Interviewer: The target is a PAP fibrillin from Cyanophyceae: MSIVTETKQALMTAIATIAADENLAAGTPLTDLKLDQTIADQLEIKTLAVEAENPNPNPLKTCPEFLDGAWLLIYSTAREIQVLNSLPLGFQLGRVYQVIDVATKGFYNQAFCKHATNFVEGYVTVNATFSVAPTPADGIPDRKINVDFNQRSIFITKILGLPFFSKKAISTVSARNPVGRIPSLTLTYLDEDFRIGRGGDGSLFILKKVTEIKP

The starting minibinder is: SDEYYEPPTEEDIEYLKKILEEMKKLREILNSGEELTEEQIEQIIENGKEDQKELFKYFVFPII

Folding the sequences together gives this model.
Amino acid sequence: MSIVTETKQALMTAIATIAADENLAAGTPLTDLKLDQTIADQLEIKTLAVEAENPNPNPLKTCPEFLDGAWLLIYSTAREIQVLNSLPLGFQLGRVYQVIDVATKGFYNQAFCKHATNFVEGYVTVNATFSVAPTPADGIPDRKINVDFNQRSIFITKILGLPFFSKKAISTVSARNPVGRIPSLTLTYLDEDFRIGRGGDGSLFILKKVTEIKP
Amino acid sequence: SDEYYEPPTEEDIEYLKKILEEMKKLREILNSGEELTEEQIEQIIENGKEDQKELFKYFVFPII
């Protein structure tokens, strides 16, 4: 049963309203890159209000199964998402997903991309494994994961205006983890259909659970 | 070094523009209604796949 609170609804509504005001394509994640600072600050305030009502403060211990499944990214302050949302040469970001398999402690991130002329479309995946991070001395246990990225793959779904129905990647290369640090994510809010995470650099990720993957 | 998330250089952008222009030409040939052999169509599609791979390679998607 999904939890519905006034703070959660206010945050989701604010994100949707700002995305519409920015003429963002349906489903594409909102970023703070081009937002007025006052608007970005209000989103942070609403996010903190949701995090303060987190029903699962130690989710990796009490409800890790809630992570299982497909998650749509709706808002982020991360540089890597900002770059995707500012593609040159007429390329447009589509929906961005993270699909988590709790049983294998693995996930893959998937971002759709197309050209404005609609003659090319595809997506990129990056897969990873994760583990529960050690509790920091002054930290809250069982809410932080360490991430180990593995492979990056490119897929085509439209070539030269023609639909392309291949399940095989056109390119697969080793993904690179950052040098000198371990990628990590702290789960600051989790319920059955909504989550908030913060990266090691403080970047924000807000996701909602979905039942299907689409461009 | 830690070079993730680096935007394309101006040289990268110029290269990608040439790749995109090649893809537009391939699409025009494919759509022209010219008599093309099956082998010619297959080669056009293969060239387009390589071009699309190059374009998507430079639009980095390191997520999370």
């Amino acid at each position: 049963m999904s939890i519905v609170t006034e703070t959660k609804q206010a945050l989701m509504t604010a994100i949707a309203t700002i995305a519409a005001d920015e003429n963002l394509a349906a489903g594409t994640p909102l970023t703070d890159l081009k937002l007025d600072q006052t608007i970005a600050d209000q989103l942070e305030i609403k996010t903190l209000a949701v995090e303060a009502e987190n029903p699962n403060p130690n989710p990796l211990k009490t409800c890790p199964e809630f992570l299982d499944g497909a998650w749509l990214l709706i808002y982020s302050t991360a540089r890597e998402i900002q770059v995707l949302n500012s593609l040159p040469l007429g390329f447009q970001l589509g929906r961005v997903y993270q699909v988590i398999d709790v049983a294998t402690k693995g996930f893959y991130n998937q971002a759709f991309c197309k050209h404005a002329t609609n003659f090319v479309e595809g997506y990129v995946t990056v897969n990873a494994t994760f583990s529960v991070a050690p509790t920091p001395a002054d930290g809250i246990p069982d809410r932080k994961i360490n991430v180990d990225f593995n492979q990056r793959s490119i897929f085509i779904t439209k070539i030269l205006g023609l639909p392309f129905f291949s399940k095989k990647a056109i390119s697969t290369v080793s993904a690179r983890n950052p040098v000198g640090r371990i990628p990590s994510l702290t789960l600051t809010y989790l319920d059955e259909d909504f989550r908030i995470g913060r990266g090691g650099d403080g970047s924000l990720f807000i996701l909602k659970k979905v039942t299907e993957i689409k461009p | 070094s830690d070079e993730y998330y680096e935007p394309p250089t101006e040289e990268d952008i110029e290269y990608l523009k040439k790749i995109l222009e090649e893809m537009k030409k391939l699409r025009e040939i494919l759509n022209s209604g010219e008599e093309l052999t099956e082998e010619q169509i297959e080669q056009i599609i293969e060239n387009g796949k390589e071009d699309q791979k190059e374009l998507f390679k430079y639009f980095v998607f390191p997520i999370i």

Designer: All structures and binding outcomes here are computed predictions, not measurements.

Interviewer: The first step makes K17I, K49L, K57F and I64Q in the binder. On the target, helical K17 touches L89, K49 meets I156 and F164, K57 grazes R152, and terminal I64 contacts Q98 and N109. What happens?

Designer: The set is expected to hurt badly. No reliable complex emerges, so the cause is unclear, and the starting design remains the baseline.

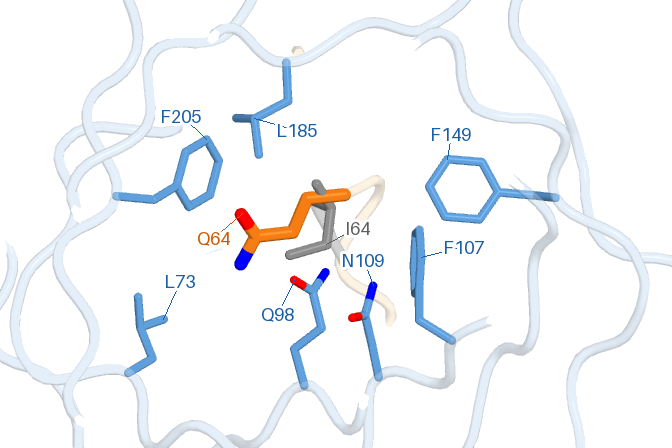
I64Q near target Q98 and N109, with the old side chain gray, the new one orange and target residues blue. Each close-up shows one of several predicted models, with close polar atoms joined by dashes; the description keeps to bonds found in a majority of the models.

Interviewer: What about Y4S, I13W and P62G? Loop residue Y4 hydrogen-bonds to the target's R176 backbone, I13 touches its P88, and P62 brushes its E80.

Designer: The predicted effect is strongly negative, with no dependable pose. Losing an aromatic ring and loosening the tail with glycine may both cost something.

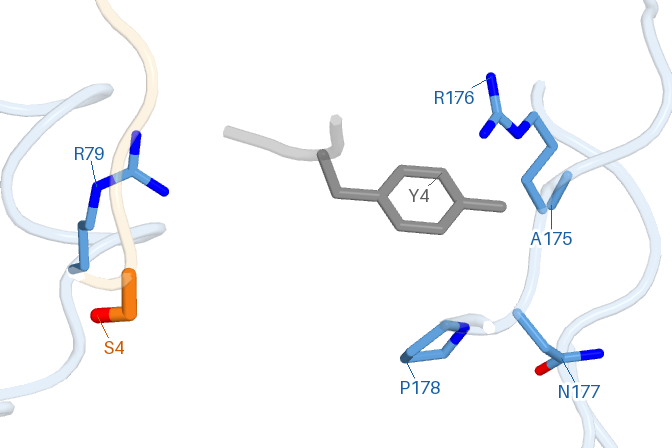
Y4S, overlaid on the earlier pose, near target R176, N177 and P178.

Interviewer: Next come D2V, L16M, F56H and I64V. D2 skims the target's P178, L16 touches its L89, and F56, in the second helix, rests against its C113, G122 and I154. I64 is unchanged so far.

Designer: They are predicted to impair binding severely, leaving the placement uncertain. Histidine may be too polar for that largely nonpolar patch.

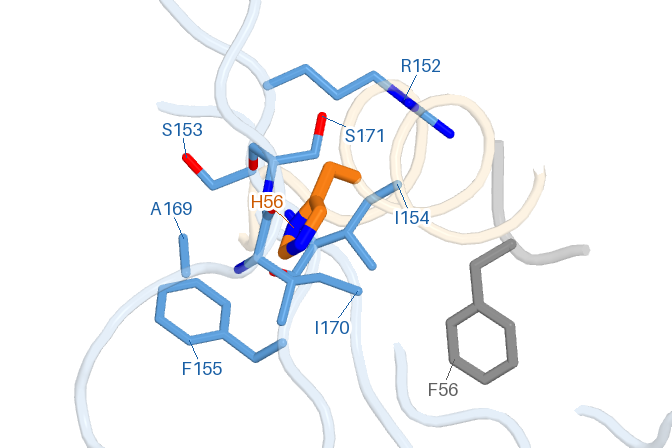
F56H, overlaid on the earlier pose, near target R152 and I154.

Interviewer: And K49I with I63W? K49 lies against target I156 and F164, while I63, in the tail, makes a backbone hydrogen bond to target N109.

Designer: The pair is predicted to improve binding and becomes the baseline. W63 keeps that bond and reaches the target's L73, I81, V96, F205 and L207, while I49 adds target I170. The indole probably fills a hydrophobic pocket, and isoleucine suits its greasy neighbors, but their shares can't be separated.

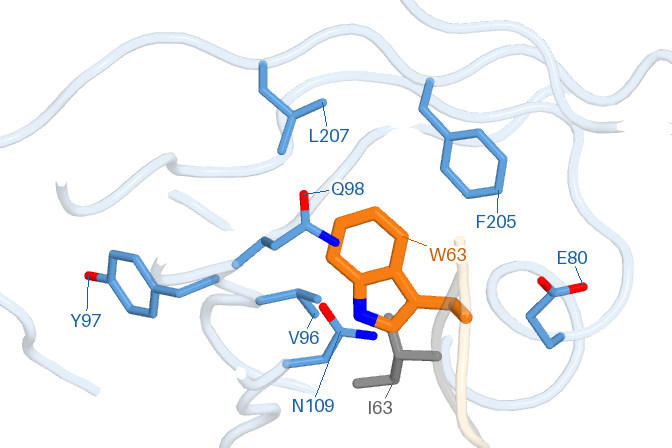
I63W among target V96, Q98, N109, F205 and L207.

Interviewer: Then K53Q, L55E and F59D? On the target, K53 touches I170 and S171, L55 leans on F91, and F59, just past the second helix, meets L87, P88, F91 and C113.

Designer: This is predicted to be very harmful, and no convincing complex forms. Burying carboxylates against that nonpolar surface would plausibly be costly.

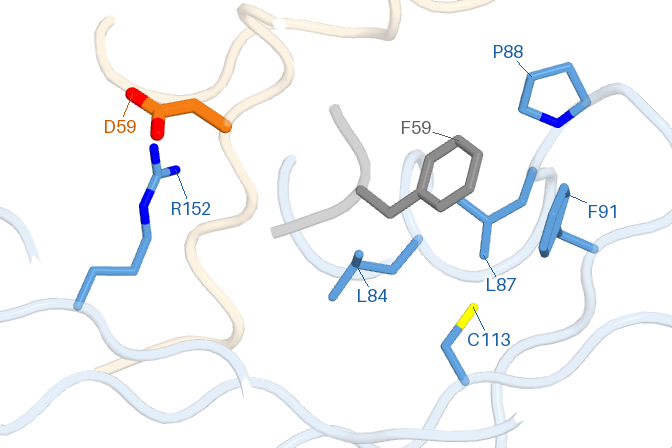
F59D, overlaid on the earlier pose, near target L87, P88, F91 and C113.

Interviewer: How do Y5H, G48W and F61W fare? Y5 contacts target E80, helical G48 sits close to target I159 and L160, and F61 now touches target E80, V83 and L84.

Designer: I expect them to hurt considerably. The pose is unresolved, though tryptophan may simply not fit where glycine was.

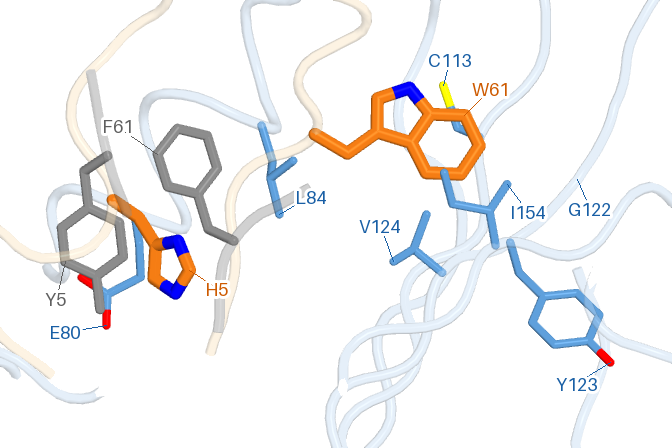
F61W and Y5H, overlaid on the earlier pose, near target E80, L84 and V124.

Interviewer: Consider E3D, K17E and W63I. E3 forms a salt bridge with target R176, K17 touches target L89, and W63 occupies the pocket by target V96 and F205.

Designer: The predicted effect is sharply negative, without a trustworthy pose. Giving up the indole's contacts is a likely contributor, although this step doesn't isolate it.

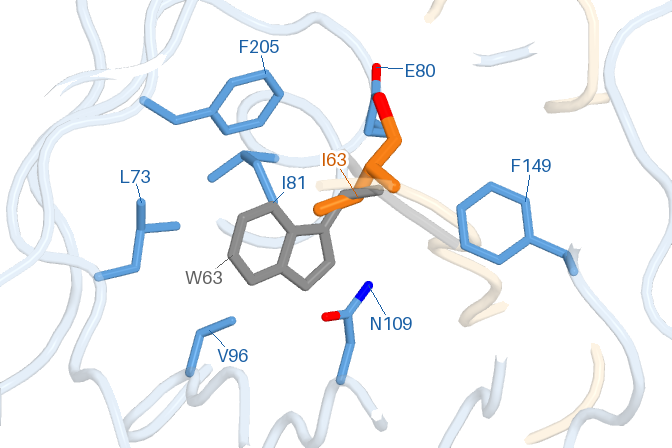
W63I near target I81, V96 and F205.

Interviewer: What of Y4F, L26E, R27S and F56W? Y4 bonds to the target's R176 backbone, L26 and R27 in the first helix cover its L160, R27 also meets its F119, and F56 sits by its G122.

Designer: They are predicted to impair binding greatly. F4 loses the hydrogen bond, and E26 sets a charge against target L160. S27 gains a backbone bond there and W56 touches more of the target, but binder L20 and M23 lose target F119. The larger ring may displace the helices.

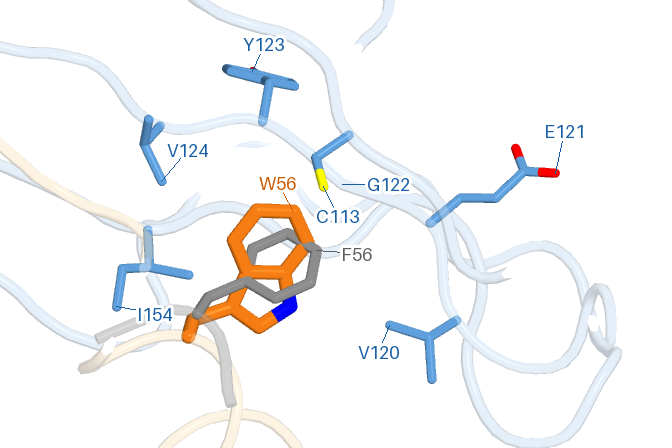
F56W beside target C113, G122, Y123 and V124.

Interviewer: Now E3Q, L16H, R27H and Q52R. L16 only grazes target L89, E3 and R27 sit as before, and helical Q52 hydrogen-bonds to the backbone of target E121 and K158.

Designer: These are expected to hurt a great deal, and the binder finds no clear position. Arginine may be too long to reproduce glutamine's bonds, and Q3 cannot form a salt bridge.

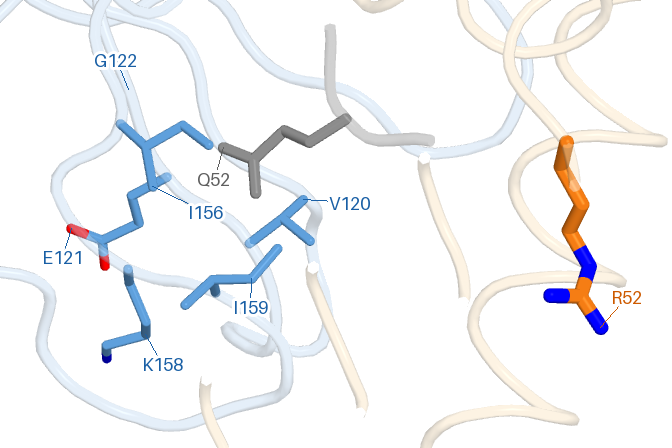
Q52R, overlaid on the earlier pose, near target V120, E121 and K158.

Interviewer: And R27Y, F61V and P62Y? On the target, R27 contacts F119 and L160, F61 contacts E80, V83 and L84, and P62 touches F149.

Designer: This combination is predicted to be helpful and becomes the baseline. Y27 keeps the same partners. V61 lies along target V124 to V126 and bonds through its backbone to target N109. Y62 reaches the target's V126, F149, R152 and A175 and hydrogen-bonds to its R176 backbone. Replacing proline with tyrosine beside a strand-friendly valine may seat the tail better against the sheet.

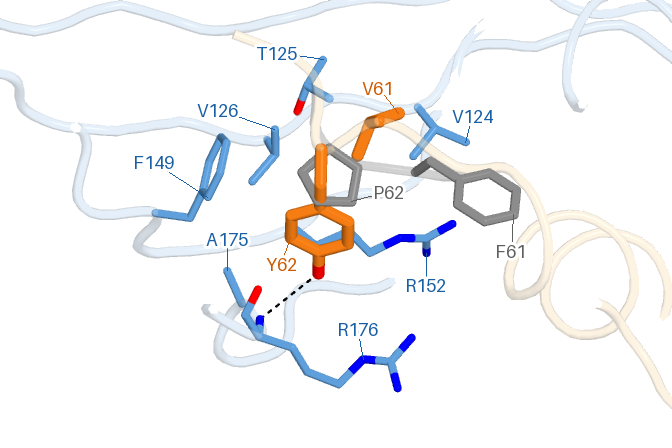
P62Y and F61V near target V124, V126, F149 and R176.

Interviewer: What about Y27V, I44V, F56W and F59L? Y27 covers target F119 and L160, I44 brushes L160, and both phenylalanines contact target C113 and V124 and make backbone bonds to target R152.

Designer: The predicted effect is heavily negative. V27 and V44 keep their partners, but L59 retains only target F91, and both of those bonds disappear. Leucine probably underfills the site, and tryptophan at 56 again accompanies a loss.

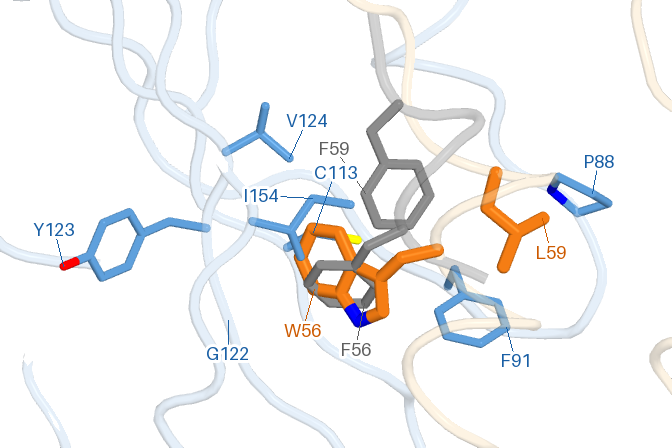
F56W and F59L near target F91, C113, V124 and I154.

Interviewer: Next are L20Q, F59Y and Y62I. Helical L20 nestles among target L89, F91, H115 and F119, F59 adjoins target L87 and F91, and Y62 spans target F149 to R176.

Designer: Binding is predicted to be much impaired. Q20 hydrogen-bonds to target L89 and H115 but leaves F91 and F119. Y59 loses the backbone bond to target R152, and I62 the bond to target R176. The new polar contacts apparently don't repay those losses.

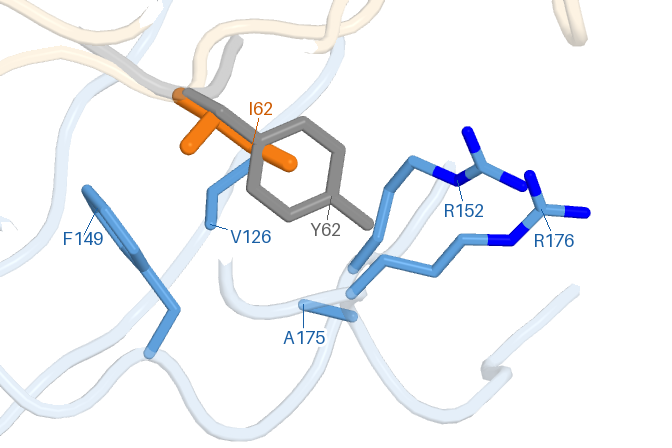
Y62I near target V126, F149 and R176.

Interviewer: Then E6G, L16K, L30V and I64L? E6 pairs with target R176, L16 skims target L89, and L30 touches target L160. I64 now contacts target V147, P183 and L185, with a backbone bond to Q98.

Designer: They are predicted to be very harmful, with no credible pose. Glycine removes a salt bridge, and the tail's site may be sensitive to branching, but neither explanation is certain.

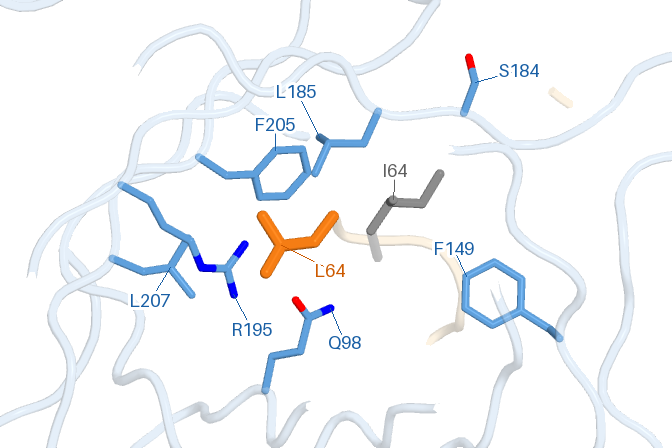
I64L near target Q98, S184 and L185.

Interviewer: How about L26P and Y27F? Both old residues rest on target L160, and Y27 also on target F119.

Designer: The pair is expected to hurt, though less drastically. Both keep their partners and F27 adds target G161, so contacts explain little. Proline probably strains the first helix.

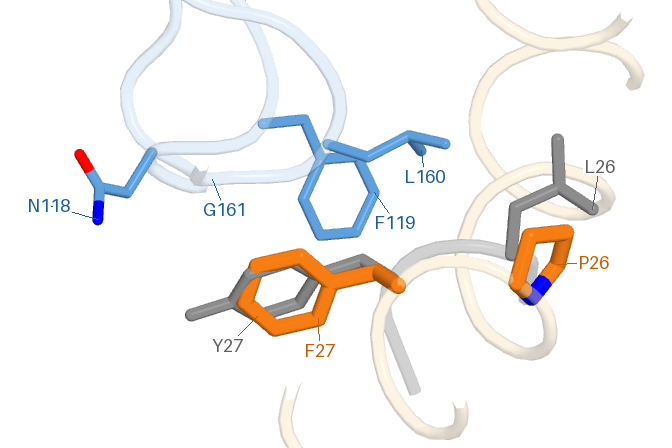
Y27F and L26P near target F119, L160 and G161.

Interviewer: And P8Y, K17E, M23L and E28A? Loop residue P8 and helical E28 have no consistent target partner, K17 touches target L89, and M23 meets target F119 and V120.

Designer: These are predicted to improve binding and carry forward. Y8 reaches target V83 and P88, and L23 adds target L160, so broader nonpolar coverage is the likely reason. A28 stays clear of the target. E17 still touches L89, and its presence here suggests that K17E alone doesn't explain the earlier loss alongside W63I.

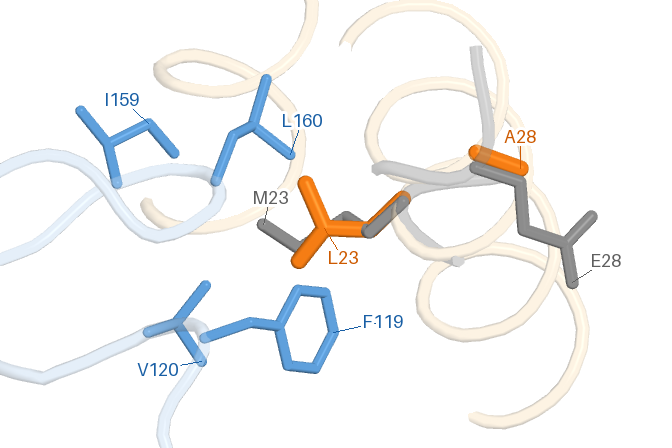
M23L and E28A, with target F119, V120, I159 and L160.

Interviewer: Which design comes out best overall?

Designer: This one, predicted to bind far better than the start. It carries P8Y, K17E, M23L, R27Y, E28A, K49I, F61V, P62Y and I63W: SDEYYEPYTEEDIEYLEKILEELKKLYAILNSGEELTEEQIEQIIENGIEDQKELFKYFVVYWI

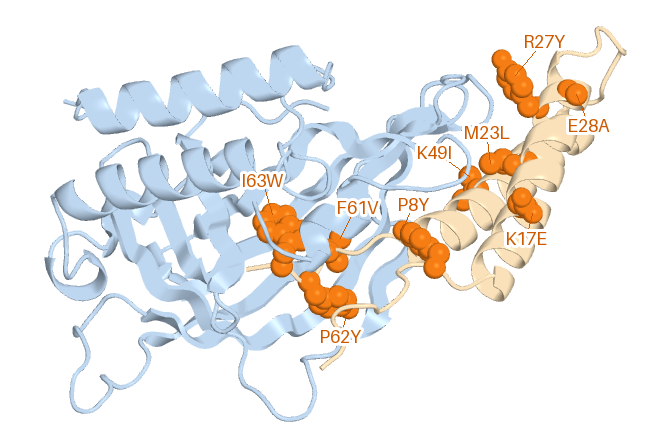
The final complex, with the target pale blue, the binder pale orange and side chains that differ from the start as orange spheres.

Interviewer: What does this target want from a binder?

Designer: The predictions favor a hydrophobic tail held by backbone hydrogen bonds to target Q98, N109 and R152. In the binder, that means valine at 61, tyrosine at 62, tryptophan at 63 in the pocket by target V96 and F205, and isoleucine at 64.

Before the tail, they favor phenylalanine at 56 and 59, glutamine at 52 to bond with the target's backbone, and nonpolar I49 and L55. Binder L20, L23, L26, Y27 and L30 cover the patch around target F119 and L160, while Y8 adds contact at target P88.

They disfavor charged or polar replacements on those nonpolar patches, tryptophan at 48 or 56, a smaller residue at 59 or 63, and proline within the first helix. Since mutations always come in groups here, each single preference remains an inference.